User: A phenylalanine on one of the target's helices sits among several hydrophobic side chains of my 72-residue minibinder. The target is 10260_t:CDS:1 from Funneliformis geosporum, possibly just one domain of it.

Target: MLPNETYAMRRECYRIIPEEYVAVPFVDFLPLIKEVTDAFNEMIKIYQEAEHNKIICGKLLDKVQKSDTAISNLKNRNENDEYFSRENFNKLKSLVHIIGNIRNFVGKIAKSYQDERIENDVKIFNYELDFMMQSMDISLASDTGN

Starting binder: QEVTEEDVQEFDINGGLRDFLRFIYENTSKEEFEEAFKKLLSPDFFKQLVSAYYESEDKEEMFKEFLKKLLQ

Predicted starting complex, target first:
Amino acid sequence: MLPNETYAMRRECYRIIPEEYVAVPFVDFLPLIKEVTDAFNEMIKIYQEAEHNKIICGKLLDKVQKSDTAISNLKNRNENDEYFSRENFNKLKSLVHIIGNIRNFVGKIAKSYQDERIENDVKIFNYELDFMMQSMDISLASDTGN
Amino acid sequence: QEVTEEDVQEFDINGGLRDFLRFIYENTSKEEFEEAFKKLLSPDFFKQLVSAYYESEDKEEMFKEFLKKLLQ
């Protein structure tokens, strides 16, 4: 069967857009991608320093590292890929704030010894990140045992 | 009636998505959660959630009704 790019090109044929119209140029995505990956890396550093929560947050850290890699790889897509839409641009901007929320959560639990509600909160942050990545058509290879 | 991309972004930033995911996680089986999660990835359903969220005064009741919609 045809590659995903061919399928995407067929969908583009039904949208007649003036030649000068570009929703979000690829060059505008590059600094946003960097902002997202910087936020992921900052969170990873904070997580590595929070020793007593490494067991609780291990699955979340794994998803963050996989997400970091996937977002970094967006720079390797063809600049004309339909992926570079206004919708995905805005989702990347939202992702920056979501990562900040996760970072703040991890920072708070660094001071806690044990709380079973923390494990549920970790799962919910994991699902939130997974939802955002999937909504941007980024499937993370998941070994989710809960 | 139109949910803008700015409305979606504000919903995400204010934790609306996280709150709904927590709600369905706490109120469904694993199989139901996965079904609701998948359906919510549809932009149409997601924008409906965002719209309903901002229009409702009782967020928990709205979440209950919306979850029923996702699982029907």

Model: That is the target's Phe131, part of a helical surface that also presents Ile124, Tyr127 and Glu128. All structures and binding effects here are computed estimates that only experiments could confirm.

User: The starting binder is the first parent sequence, and any substitution that improves on the parent is carried forward. Does binding go down after R22F?

Model: Yes, predicted binding goes down. The binder's Arg22, on helix 2, forms a salt bridge with the target's Asp121 and lies against Ile124. Phenylalanine cannot pair with that charge, which may be why the variant has no reliable placement.

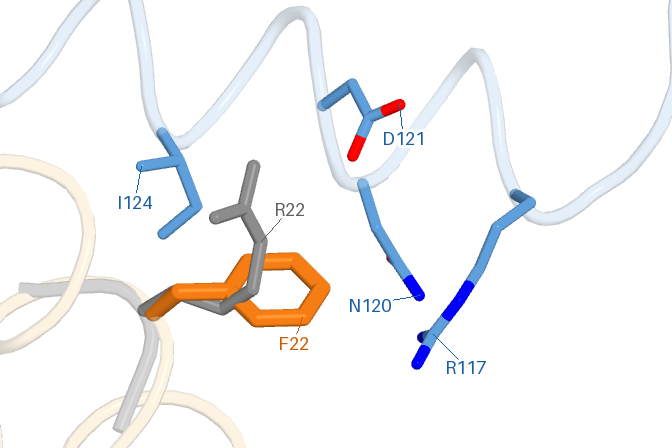
R22F, with the old side chain in gray, the new in orange, and target Arg117, Asn120, Asp121 and Ile124 in blue. Each close-up shows one of several predicted models, with close polar atoms joined by dashes; a bond that most other predictions lack is treated as absent in the text.

User: Any binding benefit from E5H?

Model: No predicted benefit, no harm. Glu5, on binder helix 1, only grazes the target's Glu87 and Asn90. Histidine rests against target Glu19 and Glu20 instead, an apparently even trade, so the parent sequence stays.

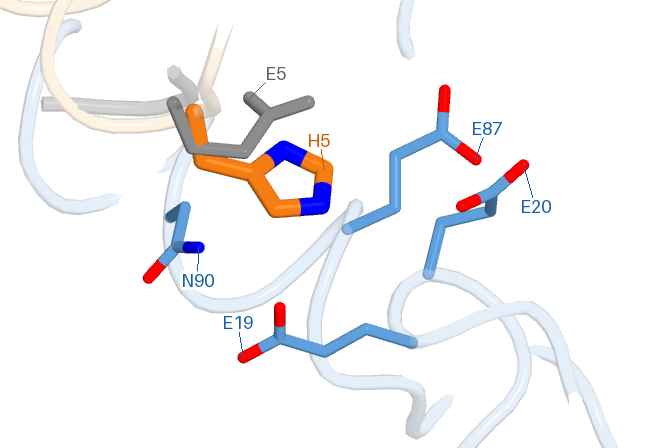
E5H beside target Glu19, Glu20, Glu87 and Asn90.

User: Say whether L17F hurts or helps.

Model: It hurts in the prediction. Leu17, on binder helix 2, touches the target's Phe131 and Met132. Phenylalanine keeps only Phe131, and the binder's Leu41 loses target Ser135, suggesting that the larger ring shifts the fit.

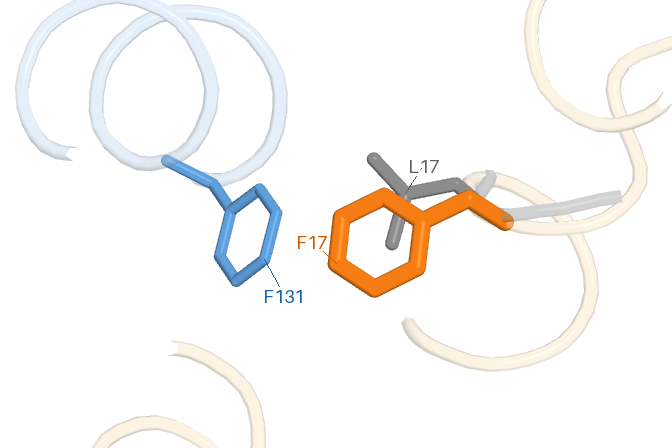
L17F by target Phe131, with the old binder laid onto the new pose.

User: Is binding preserved in the R18W variant?

Model: No, it is predicted to fall sharply. Arg18, on binder helix 2, lies along the target's Ile124, Phe125 and Glu128, forming a salt bridge with the last. Tryptophan leaves the complex uncertain, probably because a rigid, neutral ring cannot replace a flexible chain with a positive tip.

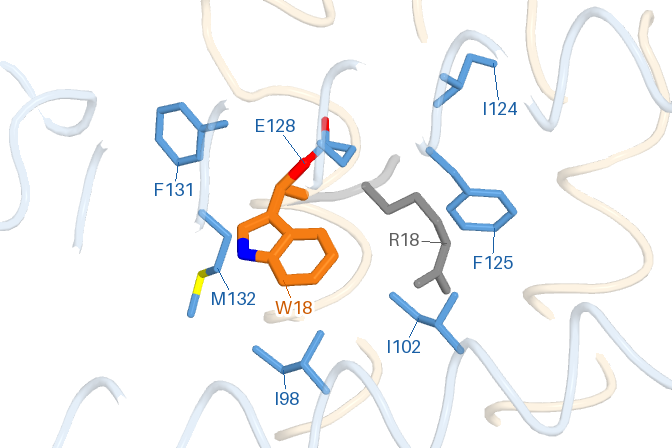
R18W among target residues including Ile124, Phe125 and Glu128.

User: Is binding lower or higher after L41A?

Model: Lower, as modelled. Leu41, on binder helix 3, reaches the target's Phe131, Gln134 and Ser135, while alanine just brushes Phe131. The binder's Asp12 picks up target Met132, but that seems too little to make up for the lost packing.

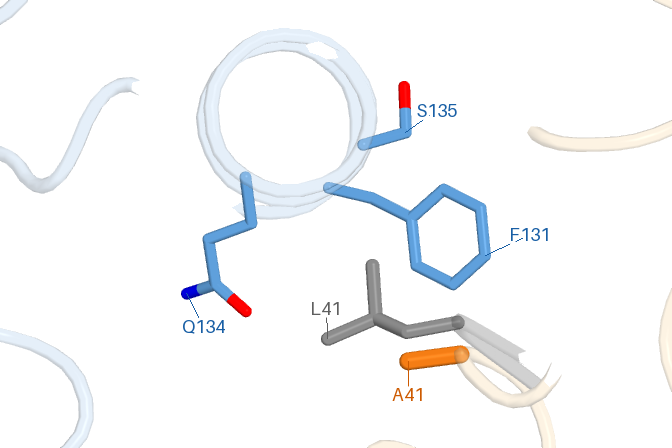
L41A next to target Phe131, Gln134 and Ser135.

User: Does binding go down after L21V/F37E?

Model: Yes, steeply in the prediction, with no dependable binding arrangement. The binder's Leu21, on helix 2, meets target Tyr127 and Glu128, and its Phe37, on helix 3, covers Tyr127, Asp130 and Phe131. Valine shortens one side chain, while glutamate swaps a ring for a negative charge near Asp130. Either could be costly, and this trial cannot separate them.

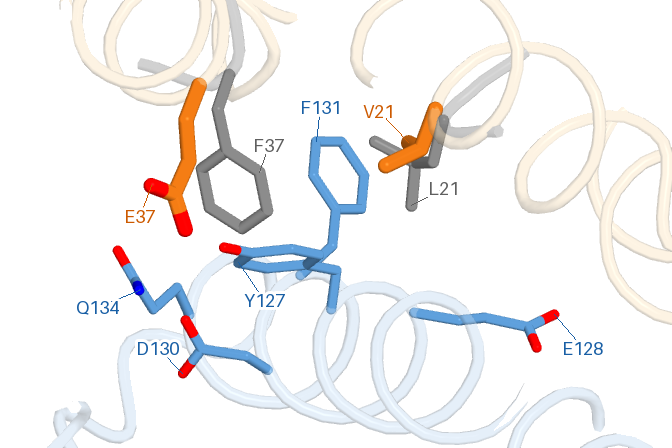
L21V/F37E laid onto the parent's pose, with target Tyr127, Glu128, Asp130, Phe131 and Gln134.

User: Any binding benefit from E5L?

Model: Yes, a predicted benefit, and E5L enters the parent sequence. Where glutamate hardly makes contact, leucine settles against the target's Glu19, Glu20, Arg86 and Glu87. It probably uses the hydrocarbon stems of those side chains without adding charge to an acidic patch. The binder's Gln9 also gains a hydrogen bond to the backbone of target Asn90, while its Asp12 stops packing against Ser94.

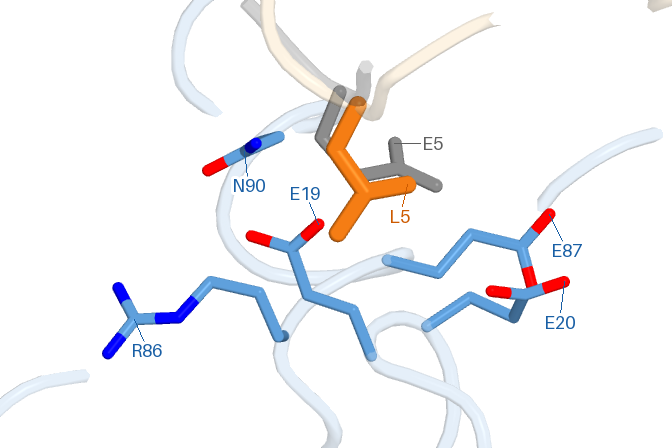
E5L with target Glu19, Glu20, Arg86, Glu87 and Asn90.

User: Say whether L40I hurts or helps.

Model: It hurts modelled binding. Both side chains at this spot on binder helix 3 touch the target's Phe131, and the binder's Gln9 even gains packing against target Asn90. The contacts don't explain the loss, though isoleucine's branch near the backbone may suit the helix less well.

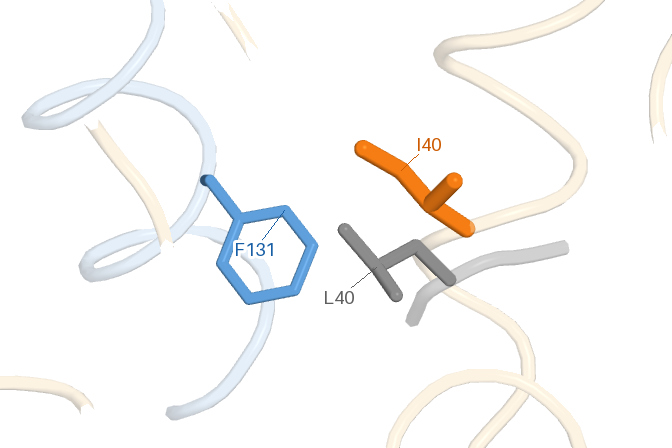
L40I against target Phe131.

User: Is binding preserved in the R18E variant?

Model: No, it is expected to be greatly reduced, and the binder has no clear placement. Glutamate puts a negative charge where arginine pairs with the target's Glu128. Together with R18W, this suggests the position needs a positive charge as well as reach.

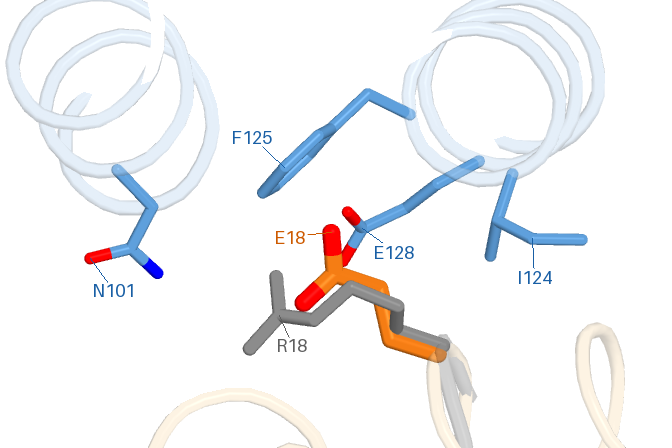
R18E laid onto the parent's pose, near target Asn101, Ile124, Phe125 and Glu128.

User: Is binding lower or higher after L5F?

Model: Lower, by the prediction. Phenylalanine keeps leucine's contacts with target Glu19, Glu20, Arg86 and Glu87 and adds Asn90, so lost contact is not the explanation. A compact aliphatic chain may simply fit here better than a ring.

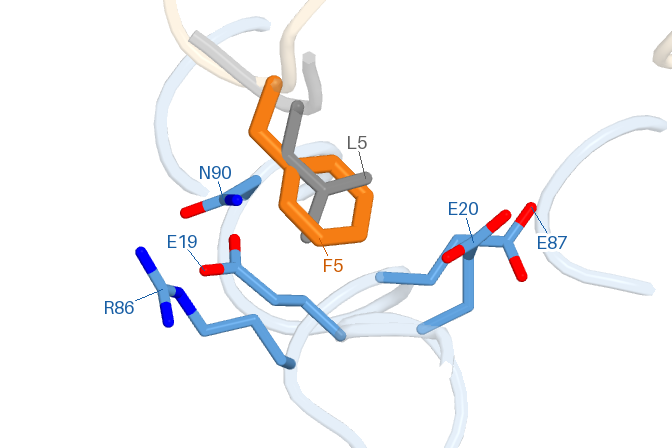
L5F amid target Glu19, Glu20, Arg86, Glu87 and Asn90.

User: Does binding go down after F33V?

Model: Yes, predicted binding drops a long way, and the pose becomes doubtful. Phe33, on binder helix 3, rests against the target's Tyr127. Valine is probably too short to do so, and may also weaken the binder's own core.

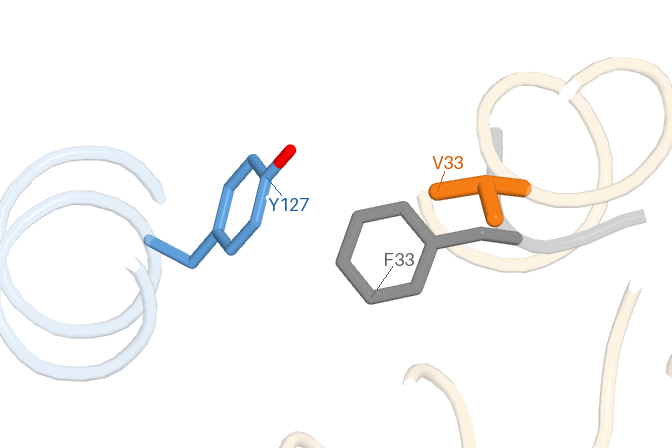
F33V laid onto the parent's pose, facing target Tyr127.

User: Any binding benefit from L41F?

Model: None. It is a large predicted liability, leaving no trustworthy complex. The binder's leucine fits against target Phe131 and Gln134, where a flat, wider ring may lack room.

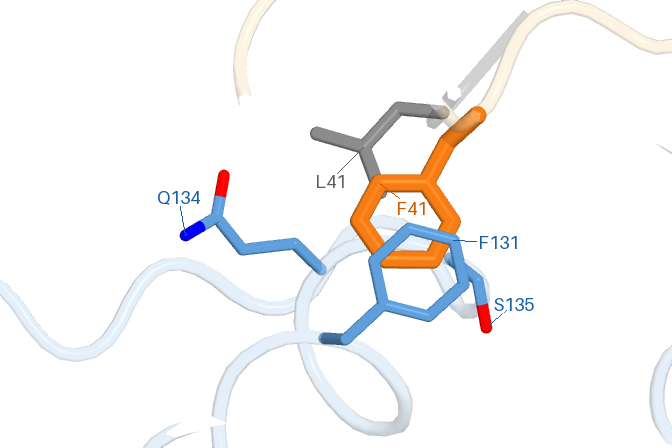
L41F laid onto the parent's pose, by target Phe131, Gln134 and Ser135.

User: Say whether L41W hurts or helps.

Model: It hurts badly in the prediction, again without a settled pose. Tryptophan brings still more bulk to the space beside target Phe131. With alanine apparently too small and both aromatics too large, leucine looks well matched.

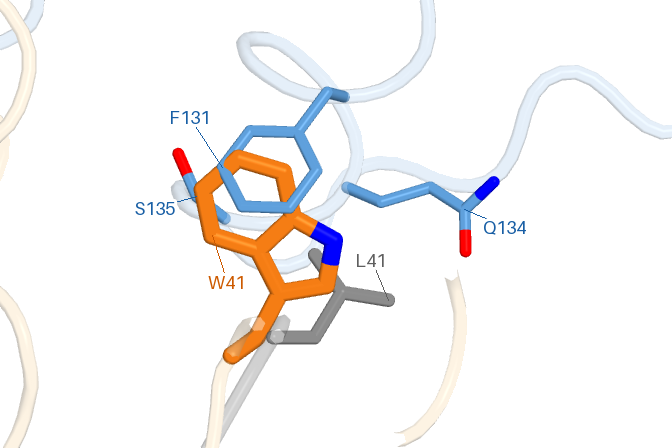
L41W laid onto the parent's pose, by target Phe131, Gln134 and Ser135.

User: Is binding preserved in the L21A variant?

Model: No, computed binding is much reduced and the arrangement is unresolved. Alanine likely leaves a gap where the binder's leucine meets target Tyr127 and Glu128. Shortening this residue can be damaging by itself, although that doesn't settle valine's share in L21V/F37E.

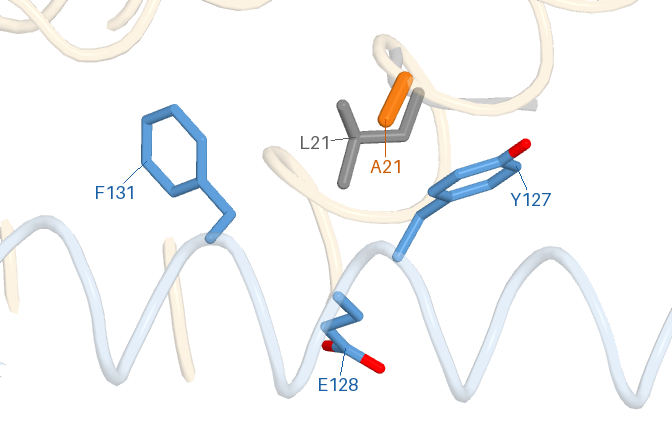
L21A laid onto the parent's pose, with target Tyr127, Glu128 and Phe131.

User: Is binding lower or higher after F37Y?

Model: Higher in the prediction, so F37Y joins E5L in the parent sequence. The ring gives up contact with target Asp130 but still lies against Tyr127 and Phe131. Tyrosine also forms hydrogen bonds to the backbone of both residues and to Gln134. The gain plausibly comes from adding a hydroxyl while retaining aromatic packing.

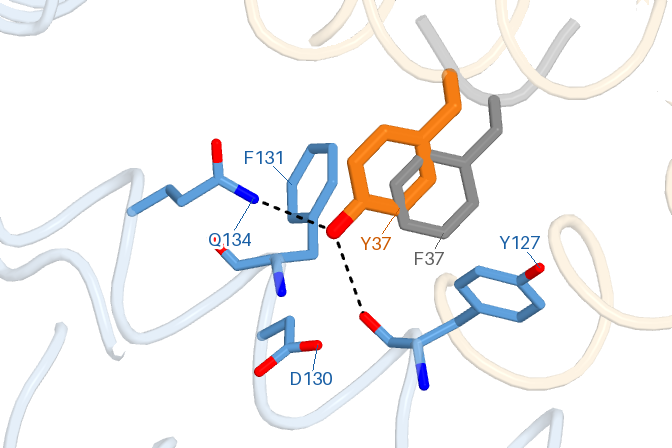
F37Y with target Tyr127, Asp130, Phe131 and Gln134.

User: Does binding go down after D12V/Y25D?

Model: No, predicted binding goes up instead, and both substitutions are carried forward. On binder helix 1, Asp12 touches target Met132, whereas valine reaches Ser94, Ile98 and Met132, a largely nonpolar patch. On helix 2, Tyr25 lies against target Lys123, Ile124 and Tyr127. Aspartate loses Tyr127, keeps Ile124 and forms a salt bridge with Lys123. Both changes make chemical sense, but neither can be credited alone.

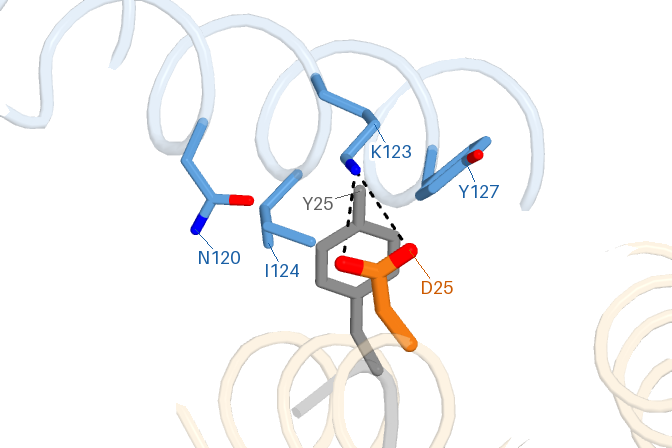
Y25D near target Asn120, Lys123, Ile124 and Tyr127.

User: Any binding benefit from L5E?

Model: None. It is a predicted liability, so leucine stays. The binder's Leu5 now contacts target Glu20, Arg86 and Glu87. Glutamate touches only Glu87 and Asn90 and brings its charge close to that of Glu87, so repulsion and lost packing probably both contribute.

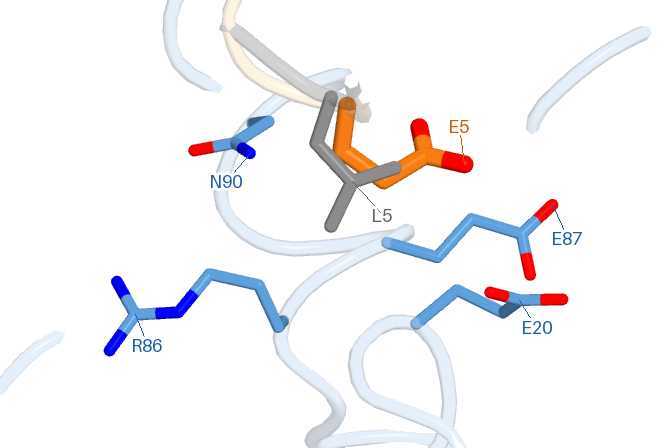
L5E beside target Glu20, Arg86, Glu87 and Asn90.

User: Which design is best overall, and what does this target want?

Model: The best carries E5L/D12V/Y25D/F37Y. It is predicted to bind far better than the starting binder, with a confidently modelled interface.

Final binder: QEVTLEDVQEFVINGGLRDFLRFIDENTSKEEFEEAYKKLLSPDFFKQLVSAYYESEDKEEMFKEFLKKLLQ

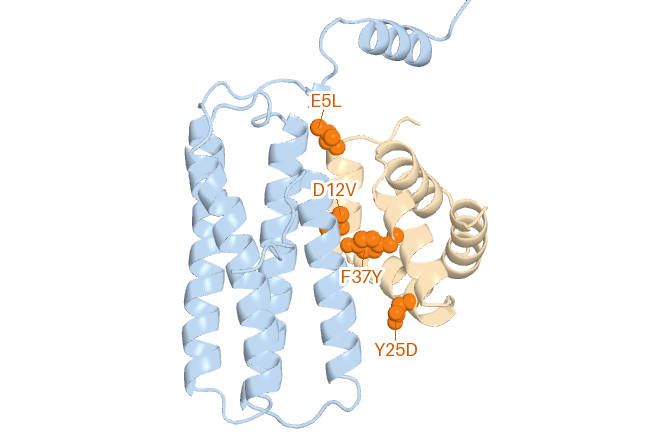
The final complex, with the target in pale blue, the binder in pale orange and the side chains changed from the start as orange spheres.

The predictions favor closely fitted hydrophobic packing around the target's Tyr127 and Phe131. The binder supplies it with leucine at 17, 21, 40 and 41 and phenylalanine at 33, along with the untested Phe46. At binder position 37 they favor tyrosine, which combines a ring with hydrogen bonding.

Nearby, they favor the binder's Arg18, paired with target Glu128, and Arg22, although the latter touches only Ile124 in the final model. Binder Asp25 opposite target Lys123 and binder Val12 against Ile98 and Met132 are supported only as a pair. At binder position 5, leucine does best against target Glu20, Arg86 and Glu87.

The predictions argue against glutamate at binder position 5 or 18, and against shrinking 21, 33 or 41. They also disfavor isoleucine at 40 and the aromatic replacements tried at 5, 17, 18, 22 and 41, where a larger ring never beats the leucine or arginine it replaces.